# Side-chain replacements in a nanobody designed against HesB

The target was the Fe-S cluster assembly protein HesB from Bacillaceae: MHITPEAKQLINNILEEQEITGIRLYFKGISCEIPNIGLAFEEPFENDEMYEVDGVQVAMEASIVPYTNELMLDVHTTPYGPGLALVGAKEAE

The starting binder was a nanobody, numbered sequentially along its chain: QLQLVESGGGLVQAGGSMRLSCAASRNIDDASLGWHRQAPGKQRELVAKIGVASTSYADSVKGRFTISRDNTKNTVYLQMNSLKVEDTAVYYCAALMAYEATRYWGQGTQVTVSS

Predicted structure:
């Protein structure tokens, strides 16, 4: 998994404001035979696997960890300014 | 353009109970939701927070307040029991939308606890 410098800055601003140590990735469901992975600004659960990704603390539900190796957390443009996107090898090319 | 509308505030005697509601204008399944309060002359403080599956509370309200959410109604609740005069404040609903990297606030609802 990789986090771009732009996404890291956006994440760190929120973590500082919310007084949270990192982000959490979790199983959100299955879409087109691929697990959907969700992002939350939430403290780790007891059984989460803990990682440091590009200087950001990331808690992951154990069930999704095998699917995160090629994920990238990036910034994308929204009508309301910069937002976050999870981009990965699960995308169709 | 997430709208948050608080309701359920008002006047209550100390020791009483009150339930606040916050209705969101769109889906909040991925949101981190919270209740904050601001008493006269004080800074706004976090009261309770509910993530996708976790909850946390300020020490001053633990055991008396309960936060919950109903994602099918896009609504977050704060049940307040054993109310004290110190709980008098404007209560604000907040939602952090992770993929927008934006926090939204409601307009607030007044809670007044009389002795």
């Amino acid at each position: 998994m990789h986090i771009t410098p732009e996404a890291k800055q956006l994440i760190n601003n929120i973590l500082e404001e919310q007084e949270i140590t990192g982000i959490r990735l979790y199983f959100k469901g299955i879409s087109c035979e691929i697990p959907n992975i969700g992002l939350a600004f939430e403290e780790p659960f007891e059984n989460d696997e803990m990682y440091e990704v590009d200087g950001v603390q990331v808690a992951m539900e154990a069930s999704i960890v095998p699917y995160t190796n090629e994920l990238m957390l990036d910034v994308h443009t929204t009508p309301y300014g910069p937002g976050l996107a999870l981009v990965g090898a699960k995308e169709a090319e | 353009q997430l709208q948050l509308v608080e309701s359920g505030g008002g006047l209550v005697q100390a020791g009483g109970s009150m339930r606040l509601s916050c209705a969101a204008s769109r889906n909040i399944d991925d949101a981190s939701l919270g209740w904050h309060r601001q008493a006269p002359g004080k800074q706004r403080e976090l009261v309770a927070k509910i993530g996708v599956a976790s909850t946390s509370y300020a020490d001053s309200v633990k055991g008396r307040f309960t936060i919950s959410r109903d994602n099918t109604k896009n609504t977050v609740y704060l049940q307040m029991n054993s109310l004290k005069v110190e709980d008098t404040a404007v209560y604000y609903c907040a939602a952090l939308m992770a993929y927008e990297a934006t926090r939204y606030w409601g307009q607030g609802t007044q809670v007044t606890v009389s002795s």

The site spanned a helix, several strands and adjoining loops. In the binder's CDR3, Leu96 lay against target Ile14, Gln18 and Phe41, while Tyr99 paired its backbone with target Leu84. CDR2 met target Tyr26, Glu42 and Phe45, and Asp30 in CDR1 formed a salt bridge with target Lys28. All structures and outcomes here were computed, not measured. Each candidate was built on and compared with the best design so far, called the template.

1. V52P+S54L+Y99W on the binder raised predicted binding over the starting design and became the template. Trp99 lost tyrosine's hydrogen bond to the target Leu39 backbone but kept the backbone pairing, and its larger ring added packing against target Gly38, Leu84 and Ala85. Pro52 gained contact with target Ala40, and Leu54 spread across target Glu42, Glu43 and Phe45. Broader packing plausibly helped, though no replacement was isolated.

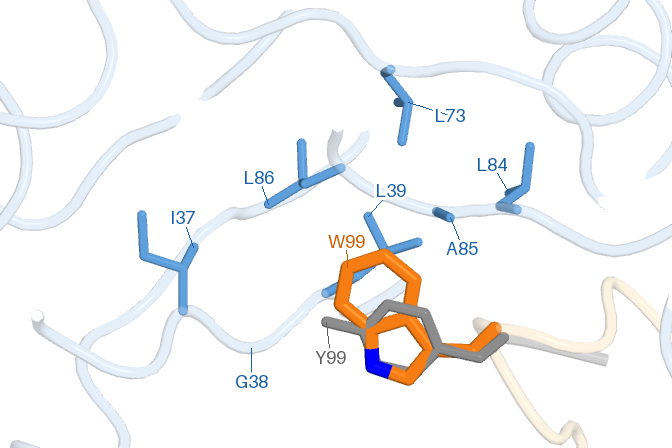
Y99W beside target Gly38, Leu39 and Leu84 to Leu86, with the old side chain gray, the new one orange and target residues blue. Throughout, dashed lines are the polar contacts of just the one model drawn; the text follows the consensus of the predictions, so the two can differ.

2. With S32H+A53H+W99I, engagement with the target was predicted to be impaired. His32 hydrogen-bonded to the target Phe41 backbone and His53 to target Glu42, but Ile99 retained only the backbone pairing. The new polar contacts apparently did not make up for the lost tryptophan packing and other losses nearby.

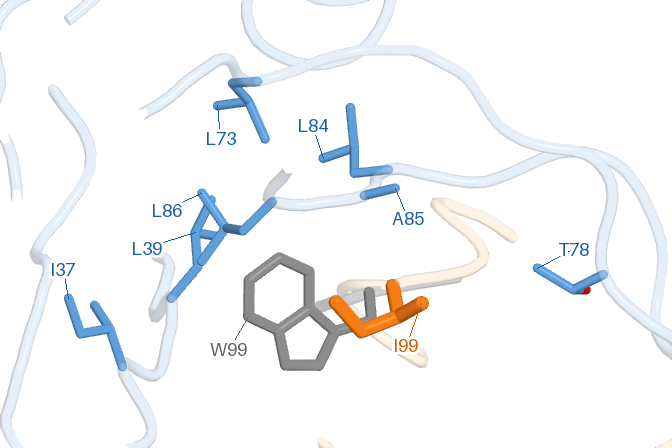
W99I beside target Leu39, Leu84 and Leu86.

3. The K49Y+E100V variant was predicted to bind far worse. In the template, Lys49 had no stable target contact and Glu100 rested against target Tyr80. The candidate could not be placed reliably on the target, leaving no new contacts to explain the drop.

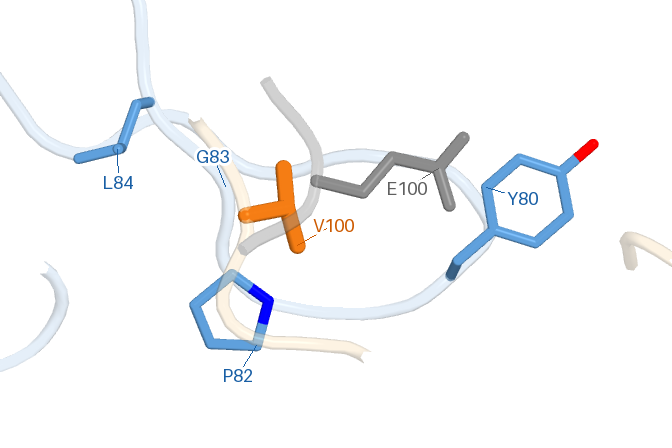
E100V overlaid on the template's pose, near target Tyr80, Pro82 and Gly83.

4. P52Y+W99P sent predicted binding sharply down. Pro52 had touched target Tyr26, Ala40 and Glu42, and no dependable binding arrangement emerged for the candidate. Proline at 99 lacks both a broad aromatic ring and a backbone amide hydrogen, so it may have disrupted the packing and the pairing with target Leu84 together.

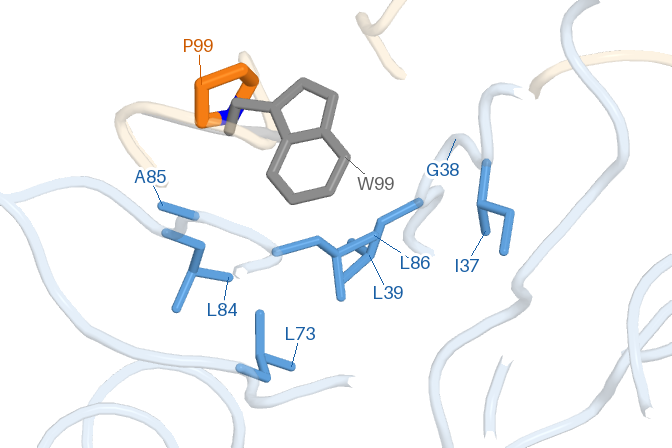
W99P beside target Gly38, Leu39 and Leu84.

5. With R26S+L96E, modelled engagement was severely impaired. Binder Arg26 had leaned on target Tyr80, and Leu96 on target Ile14, Gln18 and Phe41, whereas the candidate's placement was uncertain. Burying a carboxylate in the largely nonpolar patch around position 96 would probably be costly.

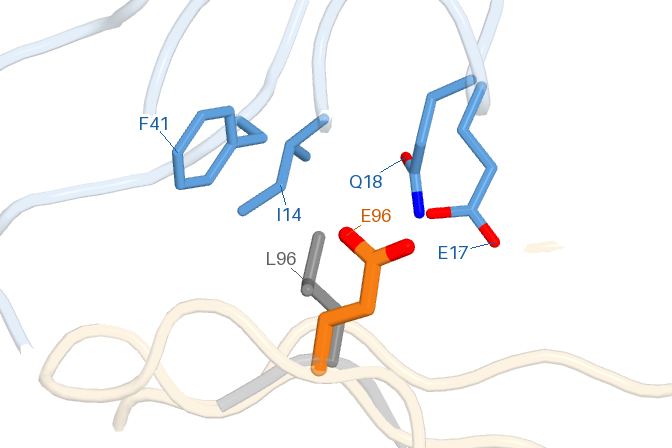
L96E overlaid on the template's pose, near target Ile14, Gln18 and Phe41.

6. The D30I+G51R+P52H variant was computed to bind far worse. Its position on the target was unresolved. Isoleucine could not reproduce Asp30's salt bridge to target Lys28 or its hydrogen bond to target Tyr26, and arginine added bulk where Gly51 had only grazed target Glu42. Either change could have contributed.

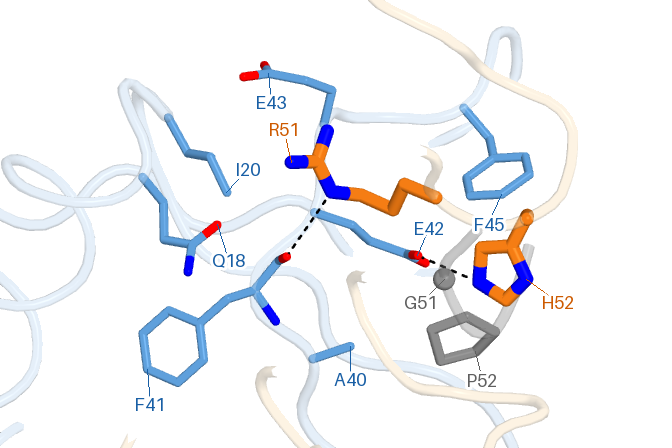
G51R+P52H near target Ala40, Phe41, Glu42 and Phe45.

7. P52H+Y104I left predicted binding about level with the template, which was retained. His52 hydrogen-bonded to target Tyr26 and Glu42, and Ile104 packed against target Tyr80, but binder Leu54 lost its hold on target Glu42 and binder Arg26 left Tyr80. Gains and losses seemed to cancel, suggesting that His52 was not the main problem in candidate 6.

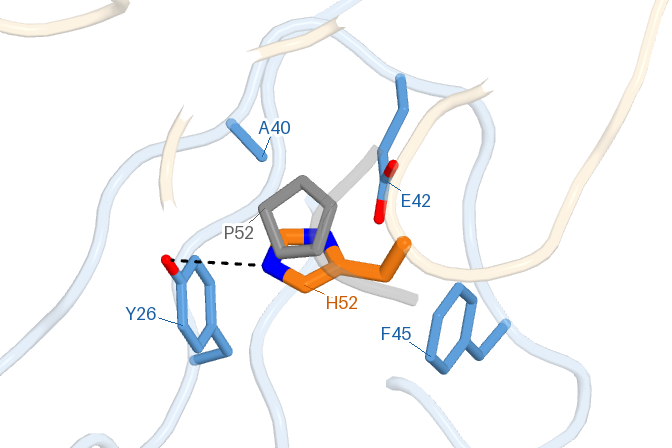
P52H beside target Tyr26, Ala40 and Glu42.

8. With G51D+L96Q, engagement was expected to be greatly impaired. No reliable complex was obtained. As in candidate 5, a polar side chain displaced the leucine that had covered target Ile14 and Phe41. Asp51 may also have been repelled by target Glu42.

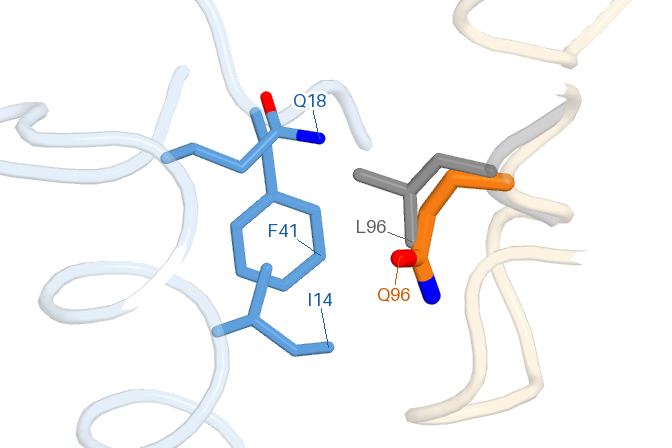
L96Q overlaid on the template's pose, near target Ile14, Gln18 and Phe41.

9. The S32V+R103E variant was predicted to bind better and became the template. Val32, like serine, only brushed target Phe41 and Glu42. Glu103 hydrogen-bonded to target Gln18, against which arginine had simply packed. This was the clearer change in contacts, but the two replacements were not separated.

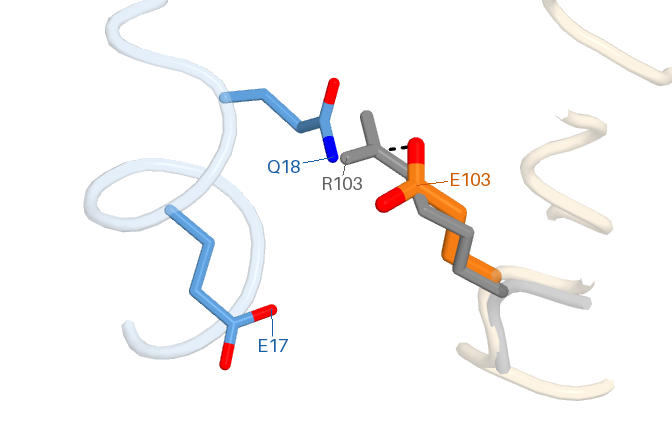
R103E beside target Glu17 and Gln18.

10. W99F+E103K lowered predicted binding steeply. Phe99 kept target Leu39, Leu84 and Leu86 but no longer covered Gly38 or Ala85. Lys103 still hydrogen-bonded to target Gln18, so the smaller ring, the charge reversal or both could have been responsible.

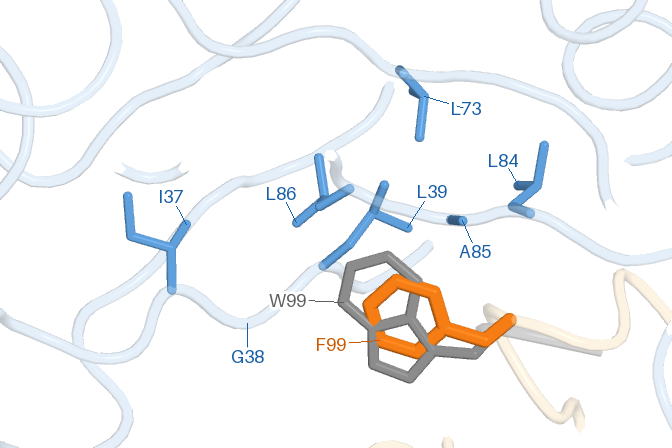
W99F beside target Gly38, Leu39, Ala85 and Leu86.

11. With V32T+P52V+W99F, computed engagement was heavily impaired. Thr32 gained a hydrogen bond to the target Phe41 backbone, and Val52 traded packing on target Ala40 for a backbone hydrogen bond to Glu42. Phe99 again missed target Gly38 and Ala85, which strengthened the inference that ring size mattered.

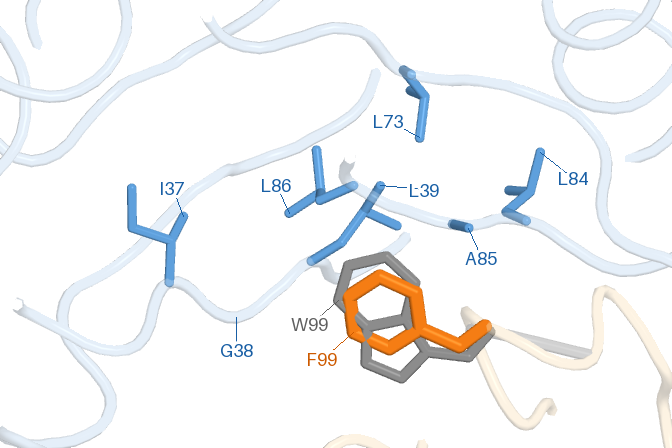
W99F among target Ile37 to Leu39 and Leu84 to Leu86.

12. The R26Y+S56T variant was modelled as binding better and became the template. Binder position 26 gave up its contact with target Tyr80, which instead formed a hydrogen bond with the backbone of binder Gln1. Neither new side chain touched the target consistently, so any benefit was probably indirect.

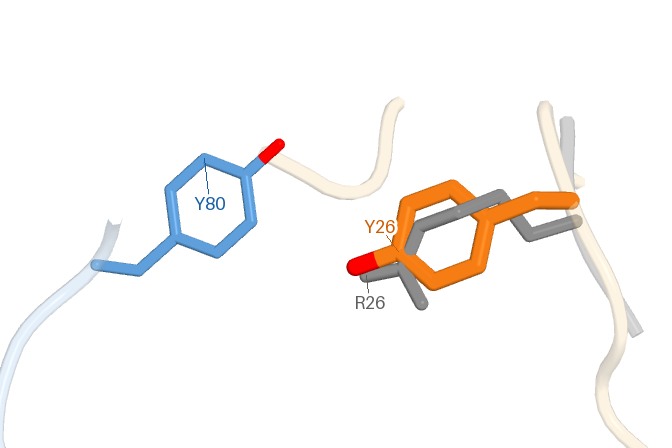
R26Y on the binder, shown with target Tyr80.

13. W99I+E103Q put predicted binding far below the template. Gln103 preserved the hydrogen bond to target Gln18. Ile99 kept the backbone pairing and touched target His76, but shed all of tryptophan's packing on the strands, the likelier source of the loss.

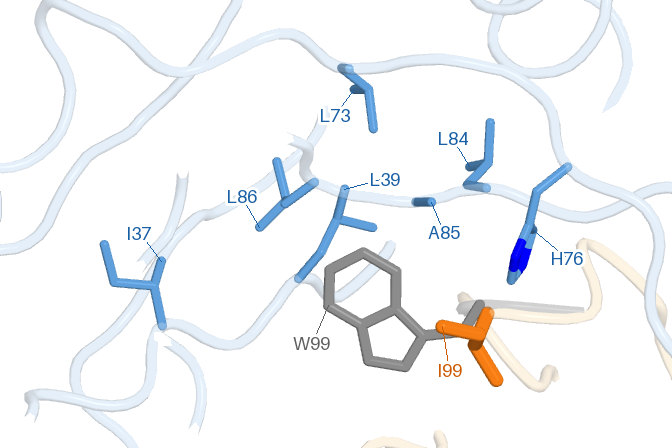
W99I near target Leu39, His76 and Leu84.

14. With T102F+E103N, predicted engagement was roughly preserved, and the template stayed unchanged. Phe102 skimmed target Ile14, where threonine had made no steady contact, and the shorter Asn103 lost the hydrogen bond to target Gln18. That bond appeared dispensable, unless Phe102 compensated for it.

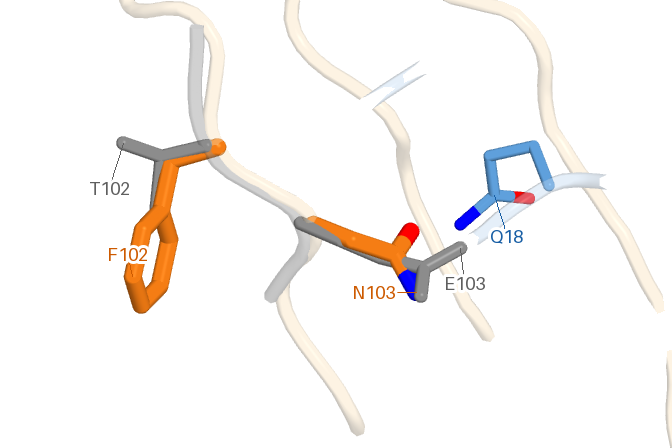
T102F+E103N near target Gln18.

15. The E100I+E103N variant was predicted to bind far worse. Ile100 packed against target Tyr80, which Glu100 had only grazed in this template. Binder Ala98 and Ala101 gained backbone hydrogen bonds to target Leu84 and Pro82, respectively, but Ala98 lost target Phe41, Trp99 lost target Gly38, and Gln1 lost its bond to target Tyr80. Because Asn103 had been tolerated in candidate 14, a rearrangement caused by Ile100 was the more plausible explanation.

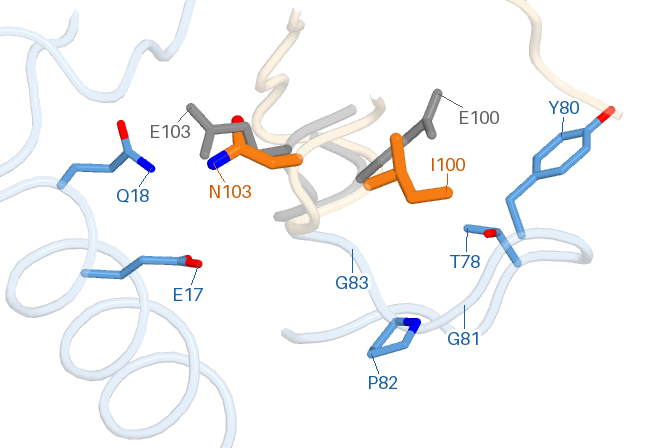
E100I+E103N near target Gln18, Tyr80 and Pro82.

16. D29N+L54E reduced predicted binding greatly. The candidate had no trustworthy placement. Asp29 had made only slight contact with target Tyr26 and Lys28, whereas Leu54 had covered target Glu42, Glu43 and Phe45. Glutamate there probably sacrificed nonpolar packing while bringing negative charge to an acidic loop.

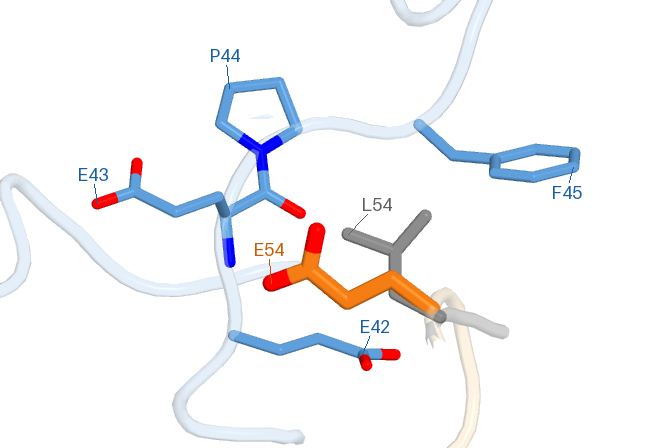
L54E overlaid on the template's pose, beside target Glu42 to Phe45.

The best design was candidate 12, carrying R26Y+S32V+V52P+S54L+S56T+Y99W+R103E. It was predicted to bind far better than the starting design, with moderate confidence in the modelled interface.

Its sequence was: QLQLVESGGGLVQAGGSMRLSCAASYNIDDAVLGWHRQAPGKQRELVAKIGPALTTYADSVKGRFTISRDNTKNTVYLQMNSLKVEDTAVYYCAALMAWEATEYWGQGTQVTVSS

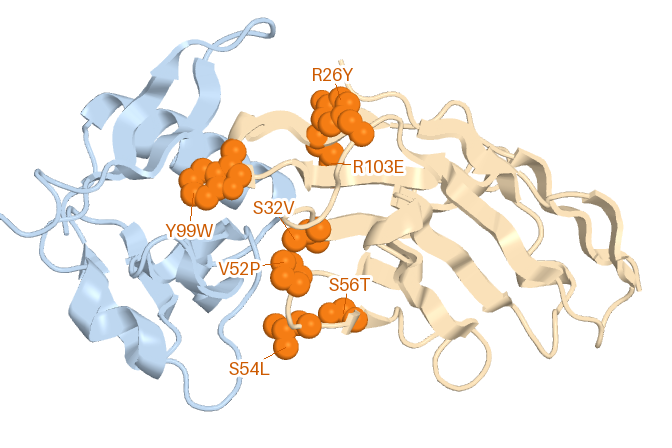
The final complex, with the target pale blue, the binder pale orange and side chains that differ from the start as orange spheres.

Overall, the predictions favored an interface carried by nonpolar side chains in CDR3 and CDR2, although every preference was inferred from combined replacements. The best supported was tryptophan at binder position 99, covering target Gly38, Leu39 and Leu84 to Leu86 while pairing its backbone with Leu84. The models also favored Leu96 against target Ile14 and Phe41, Leu54 along target Glu42 to Phe45, and proline or histidine at 52 beside target Tyr26. Among polar contacts, they retained Asp30 opposite target Lys28 and Glu103 near target Gln18, though asparagine at 103 was tolerated in one pairing. They disfavored candidates with smaller residues at 99, polar residues at 96, glutamate at 54, charged residues in place of Gly51, or branched nonpolar residues in place of Glu100. Added hydrogen bonds did not rescue predicted binding when the packing at position 99 shrank.